Researcher: The target is a DUF3846 domain-containing protein from Bacillota.

Target sequence: MRVLMLEPGQDARMEKIPSDPAQLERILGGPAEITAPFESGILLVMLRDQRGQRPNRLIGSRKVYGRCLLSGVSLHGLDDLPAALLERYRVRMDRCRLE

Starting binder: QDEEEEEEEVFVFFEEDEEEIERAIRYFRKMPRSDFEIFLNALRERLEEIKREVEEGKGGDEEKRAYFRMLNIYVIIKFEYYRGNQ

Structure prediction before any mutation:
């Protein structure tokens, strides 16, 4: 599935990753937590335990630590980030870096 | 320098939704799998109905936002339930 991968200290990158929860958690480096900080059907997937991780981004009032990503959503679950939103959210994520 | 202010205005944060979602997850985690699956199917069917109405041009931006909000909740609780009850 198409996502915006967000690494501490780096600009957002479009990546294609597996949607399988176990593989997703291996890519993140631990158990995942999913939140919905946006109105547009975009999900933030982040580490459930962020202790010891580097500061990543300020999303709304939330400071996110460690690797995280933005995905879309469908009745099938986490899904492709809509192509029409990719550039807009890439720019937004690049501007809210903490590092 | 107005670019930094523009960035902050672009993000919408739903703190109250997150607390409600967390409370719902705690509630459903205690639910037997068969009961949860009945509830989840009912929610999915409602979402499919709303989706068809939105696709038929019924409703405006408010109805679309409500659909995606329910869809977000559906996906989050499904993910958390099955992850916790593997």
């Amino acid at each position: 599935m198409r996502v915006l991968m967000l690494e501490p200290g780096q600009d957002a990158r479009m990546e294609k990753i597996p949607s399988d929860p176990a593989q997703l958690e291996r890519i993140l480096g631990g158990p995942a937590e999913i939140t919905a900080p946006f109105e547009s059907g975009i999900l933030l997937v982040m580490l459930r335990d962020q202790r010891g991780q580097r500061p990543n981004r300020l999303i709304g009032s939330r400071k996110v630590y460690g690797r995280c990503l933005l995905s879309g959503v469908s009745l099938h679950g986490l899904d492709d980030l809509p192509a029409a939103l990719l550039e807009r959210y890439r720019v937004r994520m690049d501007r809210c870096r903490l590092e | 320098q107005d670019e930094e202010e523009e960035e902050e205005e672009v993000f919408v944060f739903f703190e109250e939704d997150e607390e409600e979602i967390e409370r719902a997850i705690r509630y459903f985690r205690k639910m037997p799998r068969s009961d949860f699956e009945i509830f989840l199917n009912a929610l999915r069917e409602r979402l499919e109905e709303i989706k068809r109405e939105v696709e038929e041009g019924k409703g405006g931006d408010e109805e679309k936002r409500a659909y995606f909000r329910m869809l977000n909740i559906y996906v989050i609780i499904k993910f958390e339930y099955y992850r916790g009850n593997q």

Modeller: All structures and binding outcomes here are computed predictions rather than measurements.

Researcher: What does E45A do in the first trial?

Modeller: Predicted binding is unchanged. Neither glutamate nor alanine at this position in binder helix 3 keeps contact with the target, so the starting design remains the current lead.

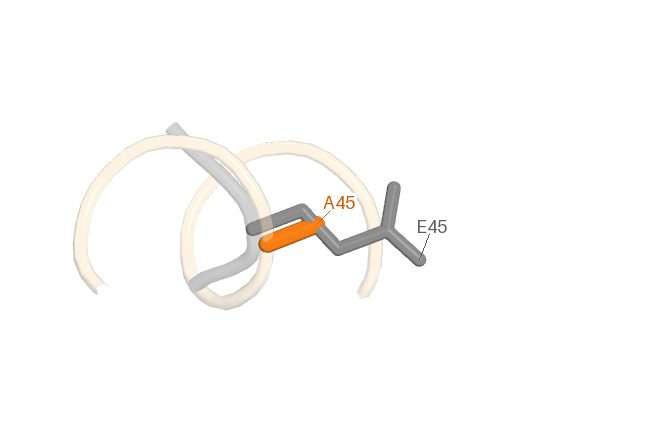
E45A, with the old side chain gray and the new orange; target residues, otherwise blue, are too distant to appear. These views use one predicted model apiece and draw its polar contacts as dashes; a bond that most other predictions lack is treated as absent in the text.

Researcher: And L71N/N72D/V75A, in helix 4?

Modeller: The modelled interface deteriorates sharply. The original residues cover target Ala36, Leu43, Val73, Ser74, Leu75 and Gly77, whereas the mutant cannot be placed reliably. Added polarity and lost bulk probably suit this mostly nonpolar patch poorly, though no single mutation can be blamed.

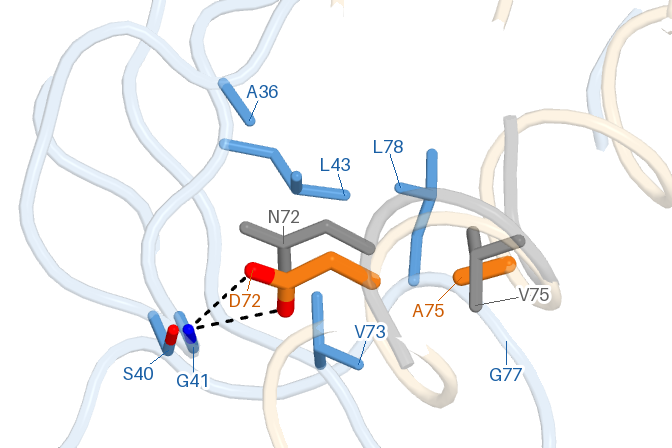
N72D/V75A beside target Ala36, Leu43, Val73 and Gly77.

Researcher: How does Y67H/L71A/F79H fare?

Modeller: It matches the current lead in silico and is not kept. In a shifted pose, binder His79 hydrogen-bonds to the backbone of target Ala32, but binder His67 and Ala71 no longer reach target Leu75. Gains and losses may cancel.

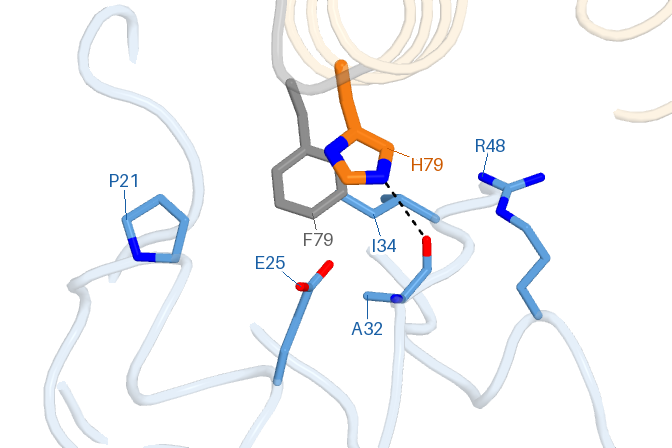
F79H beside target Ala32 and Ile34.

Researcher: What about F14V/L47M/V75A?

Modeller: Predicted binding is reduced. Binder Met47 still meets target Leu75, but binder Val14 loses target Glu39, and binder Ala75 gives up target Leu43 and Val73, retaining only Gly77. The two smaller side chains plausibly cover too little surface.

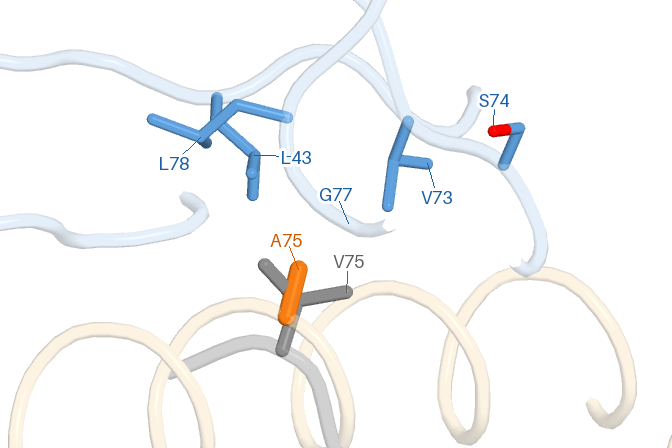
V75A beside target Leu43, Val73 and Gly77.

Researcher: And E7D/F11L/F14Y, in helix 1?

Modeller: Predicted binding holds level. Binder Leu11 only grazes target Phe38, where phenylalanine rested, while binder Tyr14 reaches both target Phe38 and Glu39, perhaps compensating. Binder Asp7 stays peripheral.

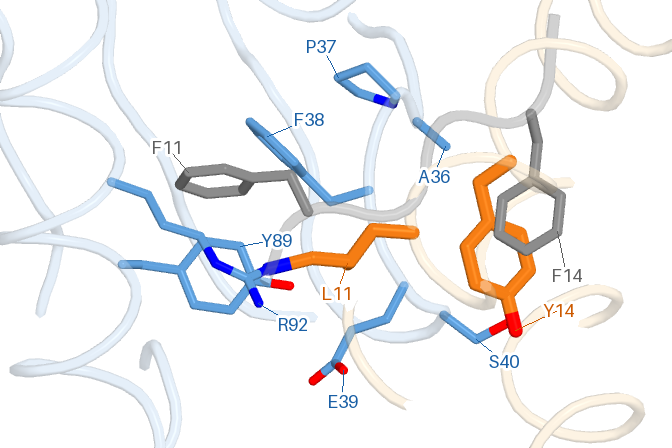
F11L/F14Y near target Phe38 and Glu39, with the old binder overlaid on the new pose.

Researcher: What does reversing a charge with E7K do?

Modeller: It makes no appreciable difference in silico. Neither side chain engages the target steadily, so the charge has no evident partner.

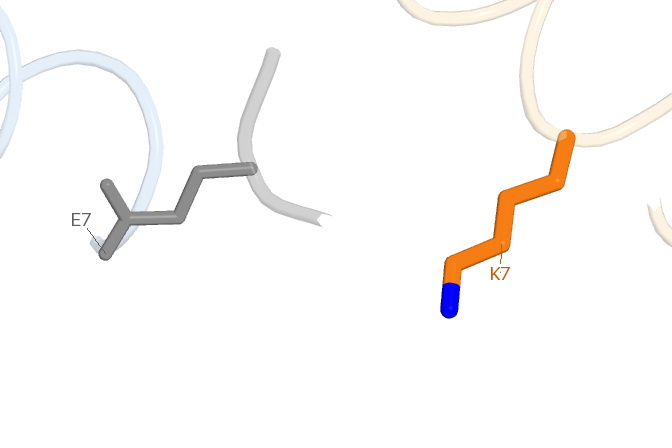
E7K, with the old binder overlaid on the new pose and no target residue nearby.

Researcher: And R44H, in helix 3?

Modeller: Predicted binding is unchanged. Histidine settles against target Leu75, which arginine only brushed, while binder Arg83 loses its salt bridge to target Glu25. The starting design is still the current lead.

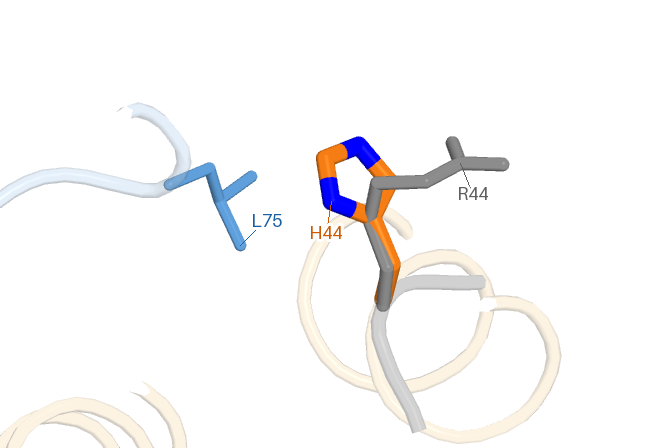
R44H beside target Leu75.

Researcher: What comes of R65Y/I76F/R83N, in helix 4?

Modeller: It underperforms badly in silico. Binder Tyr65 hardly reaches target Glu39, and binder Phe76 keeps target Ile34 but loses Thr35. Binder Asn83 exchanges target Glu25 and Arg48 for Pro21, and binder Glu18 nears the like-charged target Glu33. Any of these could contribute.

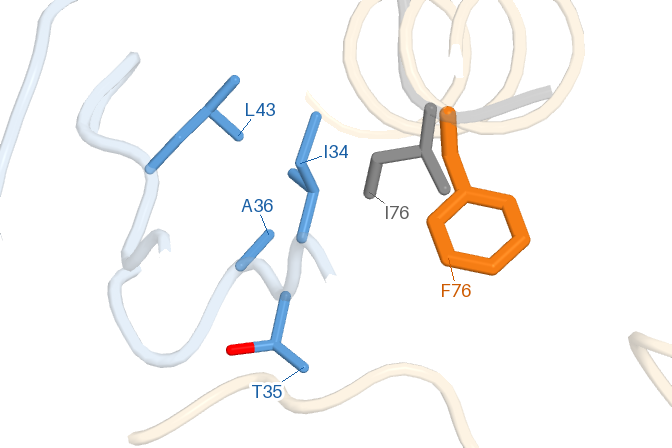
I76F beside target Ile34 and Thr35.

Researcher: And F13M/F68S/F79E?

Modeller: Predicted binding stays about the same, and the mutations are dropped. The binder docks differently, with all three positions losing their hold on target Pro37, Ser40, Gly41, Ala32 and Ile34. These contacts do not explain why that is tolerated.

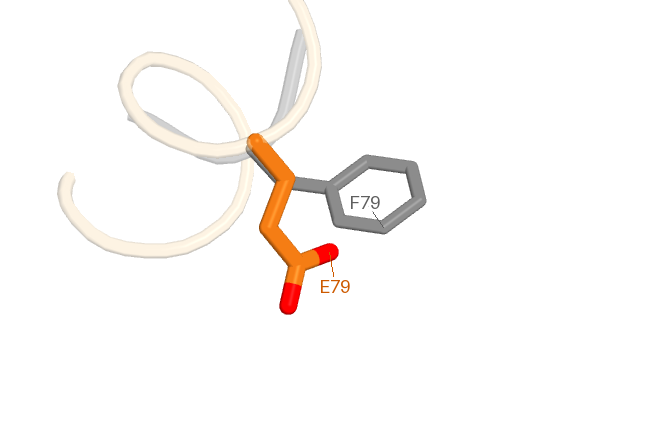
F79E, with the old binder overlaid on the new pose and no target residue in range.

Researcher: What does F79H do alone?

Modeller: Predicted binding is improved, making this the current lead. Like phenylalanine, histidine lays a ring against target Ile34, but its nitrogen also allows a hydrogen bond to the backbone of target Ala32, which probably helps. Binder Arg65 and Asn72 gain hydrogen bonds to target Ser40 and Gly41, although the salt bridge to target Glu25 disappears.

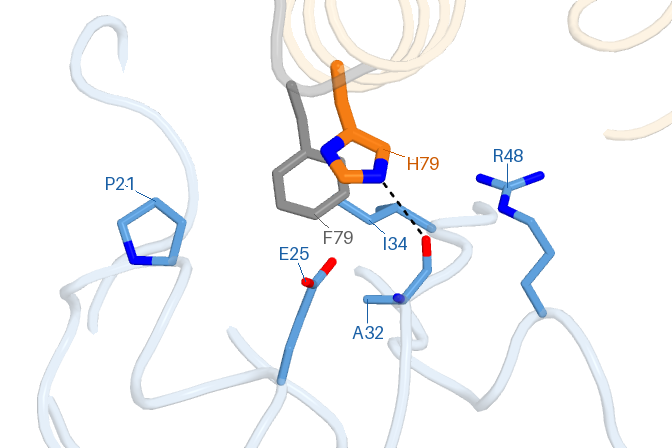
F79H among target Glu25, Ala32 and Ile34.

Researcher: And H79K, from that design?

Modeller: The modelled interface deteriorates greatly. The pose changes, and lysine keeps neither the bond to target Ala32 nor the contact with Ile34. A flexible, charged chain seems a poor substitute for the compact ring in that site.

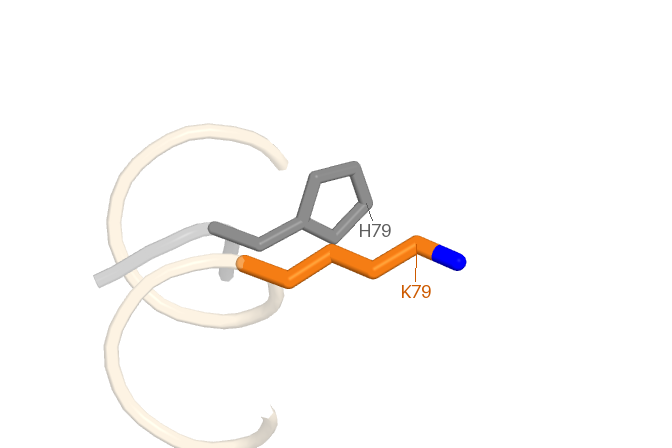
H79K, with the old binder overlaid on the new pose and no target residue close by.

Researcher: How about E5Q?

Modeller: It ties with the current lead in silico. This helix 1 position has no lasting target contact, charged or neutral.

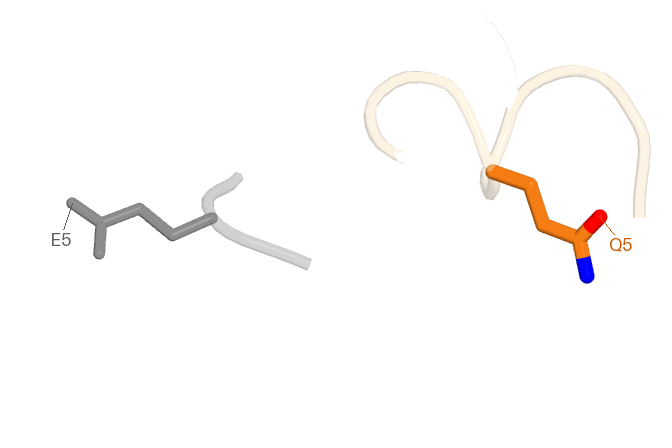
E5Q, with the old binder overlaid on the new pose and no target residue near enough to show.

Researcher: And L47V, in helix 3?

Modeller: That underperforms in silico. Valine still touches target Leu75, but binder Glu15 and Asn72 lose hydrogen bonds to the target backbone, and binder Ile76 leaves target Leu43. The shorter side chain may alter how the binder sits.

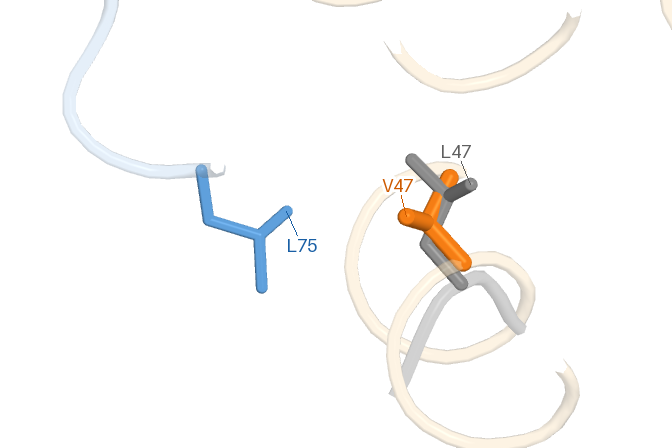
L47V beside target Leu75.

Researcher: What happens with E22M, in helix 2?

Modeller: Predicted binding is unchanged. Neither residue holds a target contact in this comparison, and a new one between binder Glu18 and target Thr35 brings no clear benefit.

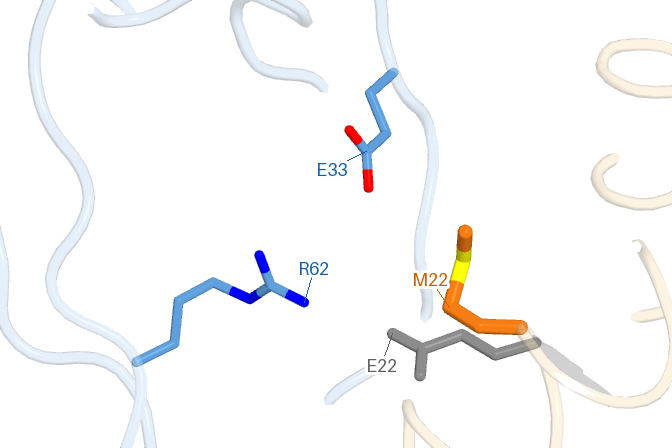
E22M near target Glu33 and Arg62.

Researcher: And L71M?

Modeller: Predicted binding is reduced. Methionine meets target Val73, Ser74 and Leu75 just as leucine does, so the contacts offer no explanation. Leucine's branched shape may simply fit better.

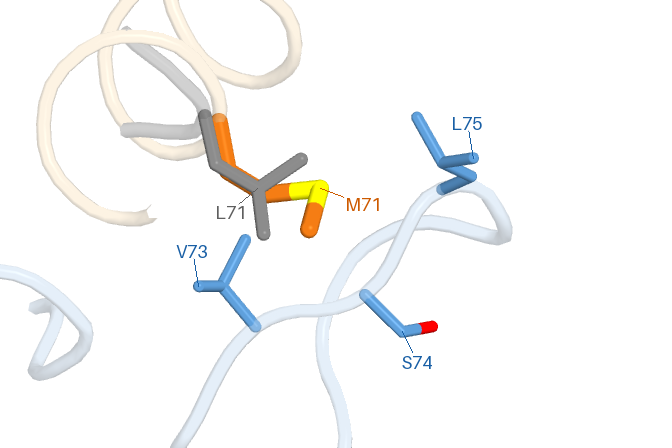
L71M beside target Val73, Ser74 and Leu75.

Researcher: How does V10L/E15D/R83L compare?

Modeller: It comes out level in silico, so the current lead still carries only F79H. Binder Leu10 sits clear of the target, and binder Asp15 still bonds to target Ser61. Binder Leu83 rests on target Arg48 without arginine's like charge, yet the combination gains nothing.

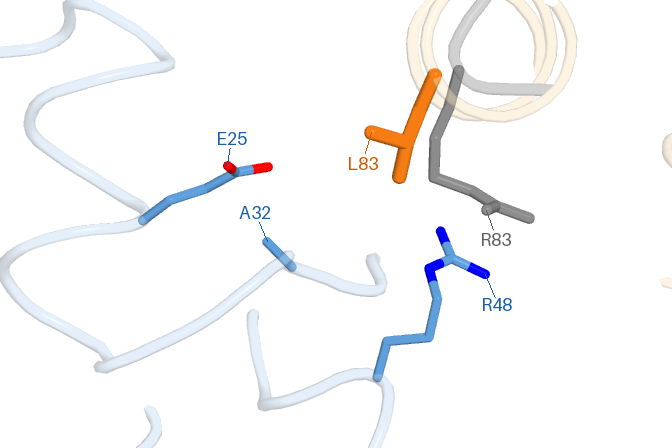
R83L near target Glu25, Ala32 and Arg48.

Researcher: And E16G/Y74F/R83Q?

Modeller: It outperforms the current lead in silico and replaces it. Binder Phe74 presses against target Leu75, which tyrosine only skimmed, and binder Gln83 meets target Arg48 without repulsion. Binder Gly16, in a loop, makes no steady contact. Binder Glu80 gains a hydrogen bond to the backbone of target Ile34, while the bond to target Ser61 goes. Closer packing and charge relief may both help, but the trial cannot separate the mutations.

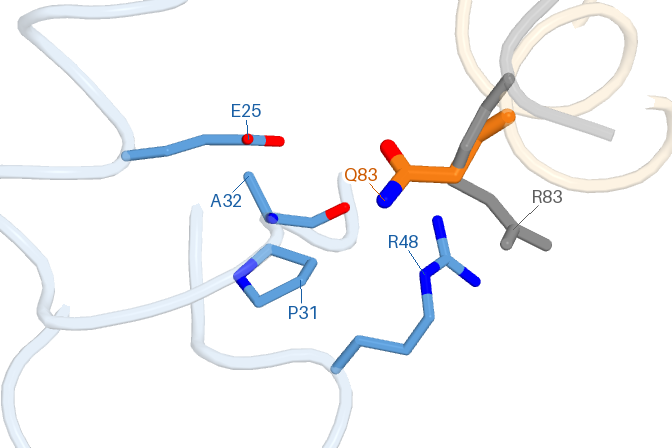
R83Q near target Glu25, Pro31, Ala32 and Arg48.

Researcher: What about K51E/Y67I/L71F?

Modeller: Predicted binding is greatly reduced. All three original residues touch target Leu75, two only lightly, and none of their replacements engages the target in the resulting, different pose. Disturbed packing around that leucine is a plausible cause.

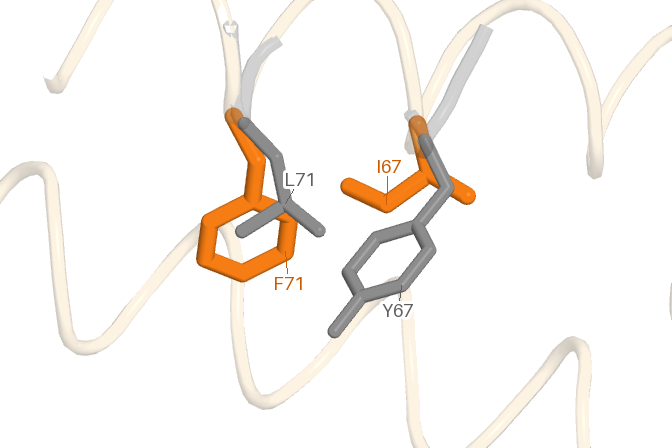
Y67I/L71F, with the old binder overlaid on the new pose and no target residue within reach.

Researcher: And V75Y?

Modeller: It underperforms by a wide margin in silico. Tyrosine keeps valine's contacts with target Val73 and Gly77 and adds Ile34, Leu43 and Leu78. However, binder His79, Glu80 and Gln83 each lose an interaction, suggesting that the bulky ring props that end of helix 4 away.

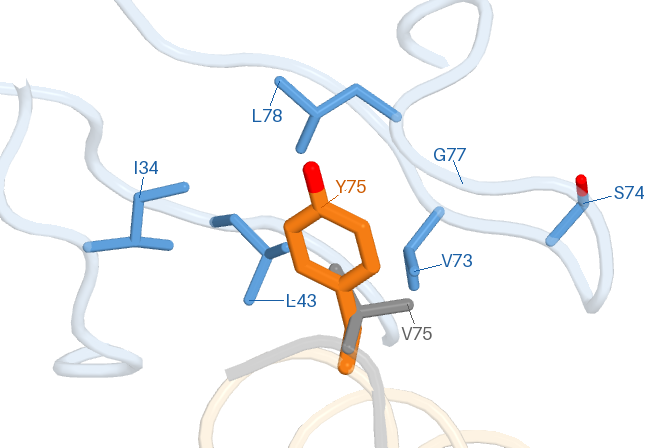
V75Y among target Ile34, Leu43, Val73, Gly77 and Leu78.

Researcher: Which design is best overall?

Modeller: The one carrying E16G/Y74F/F79H/R83Q. It far outperforms the start in silico, and its interface is predicted with confidence.

Final binder: QDEEEEEEEVFVFFEGDEEEIERAIRYFRKMPRSDFEIFLNALRERLEEIKREVEEGKGGDEEKRAYFRMLNIFVIIKHEYYQGNQ

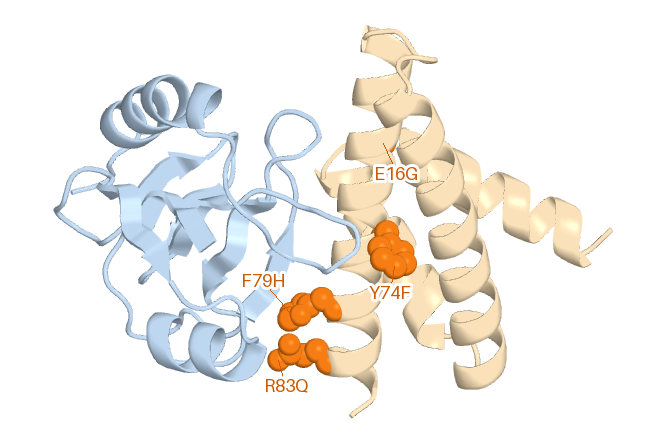
The final complex, with the target pale blue, the binder pale orange and side chains that differ from the start as orange spheres.

Researcher: What does this target want from a binder?

Modeller: The predictions favor an interface carried by helix 4. Binder Leu71 and Phe74, joined by Leu47 from helix 3, give target Leu75 nonpolar partners, while a modestly sized binder Val75 fits against target Val73 and Gly77. Binder Phe68 covers target Ser40 and Gly41, and binder Ile76 lies on target Ile34, Thr35 and Leu43.

They also favor polar side chains that reach the target's backbone: binder Asn72, His79 and Glu80 bond to target Gly41, Ala32 and Ile34 respectively, with histidine the only gain shown in isolation. Acidic binder Glu18 and Glu22 pair with target Arg62, and binder Glu80 with target Arg48, beside a neutral binder Gln83.

The predictions argue against valine at binder position 47, methionine at 71, tyrosine at 75 and lysine at 79. Alanine at 75 is suspect too, though it appears only in combinations. Fit appears to matter more than touching additional target residues.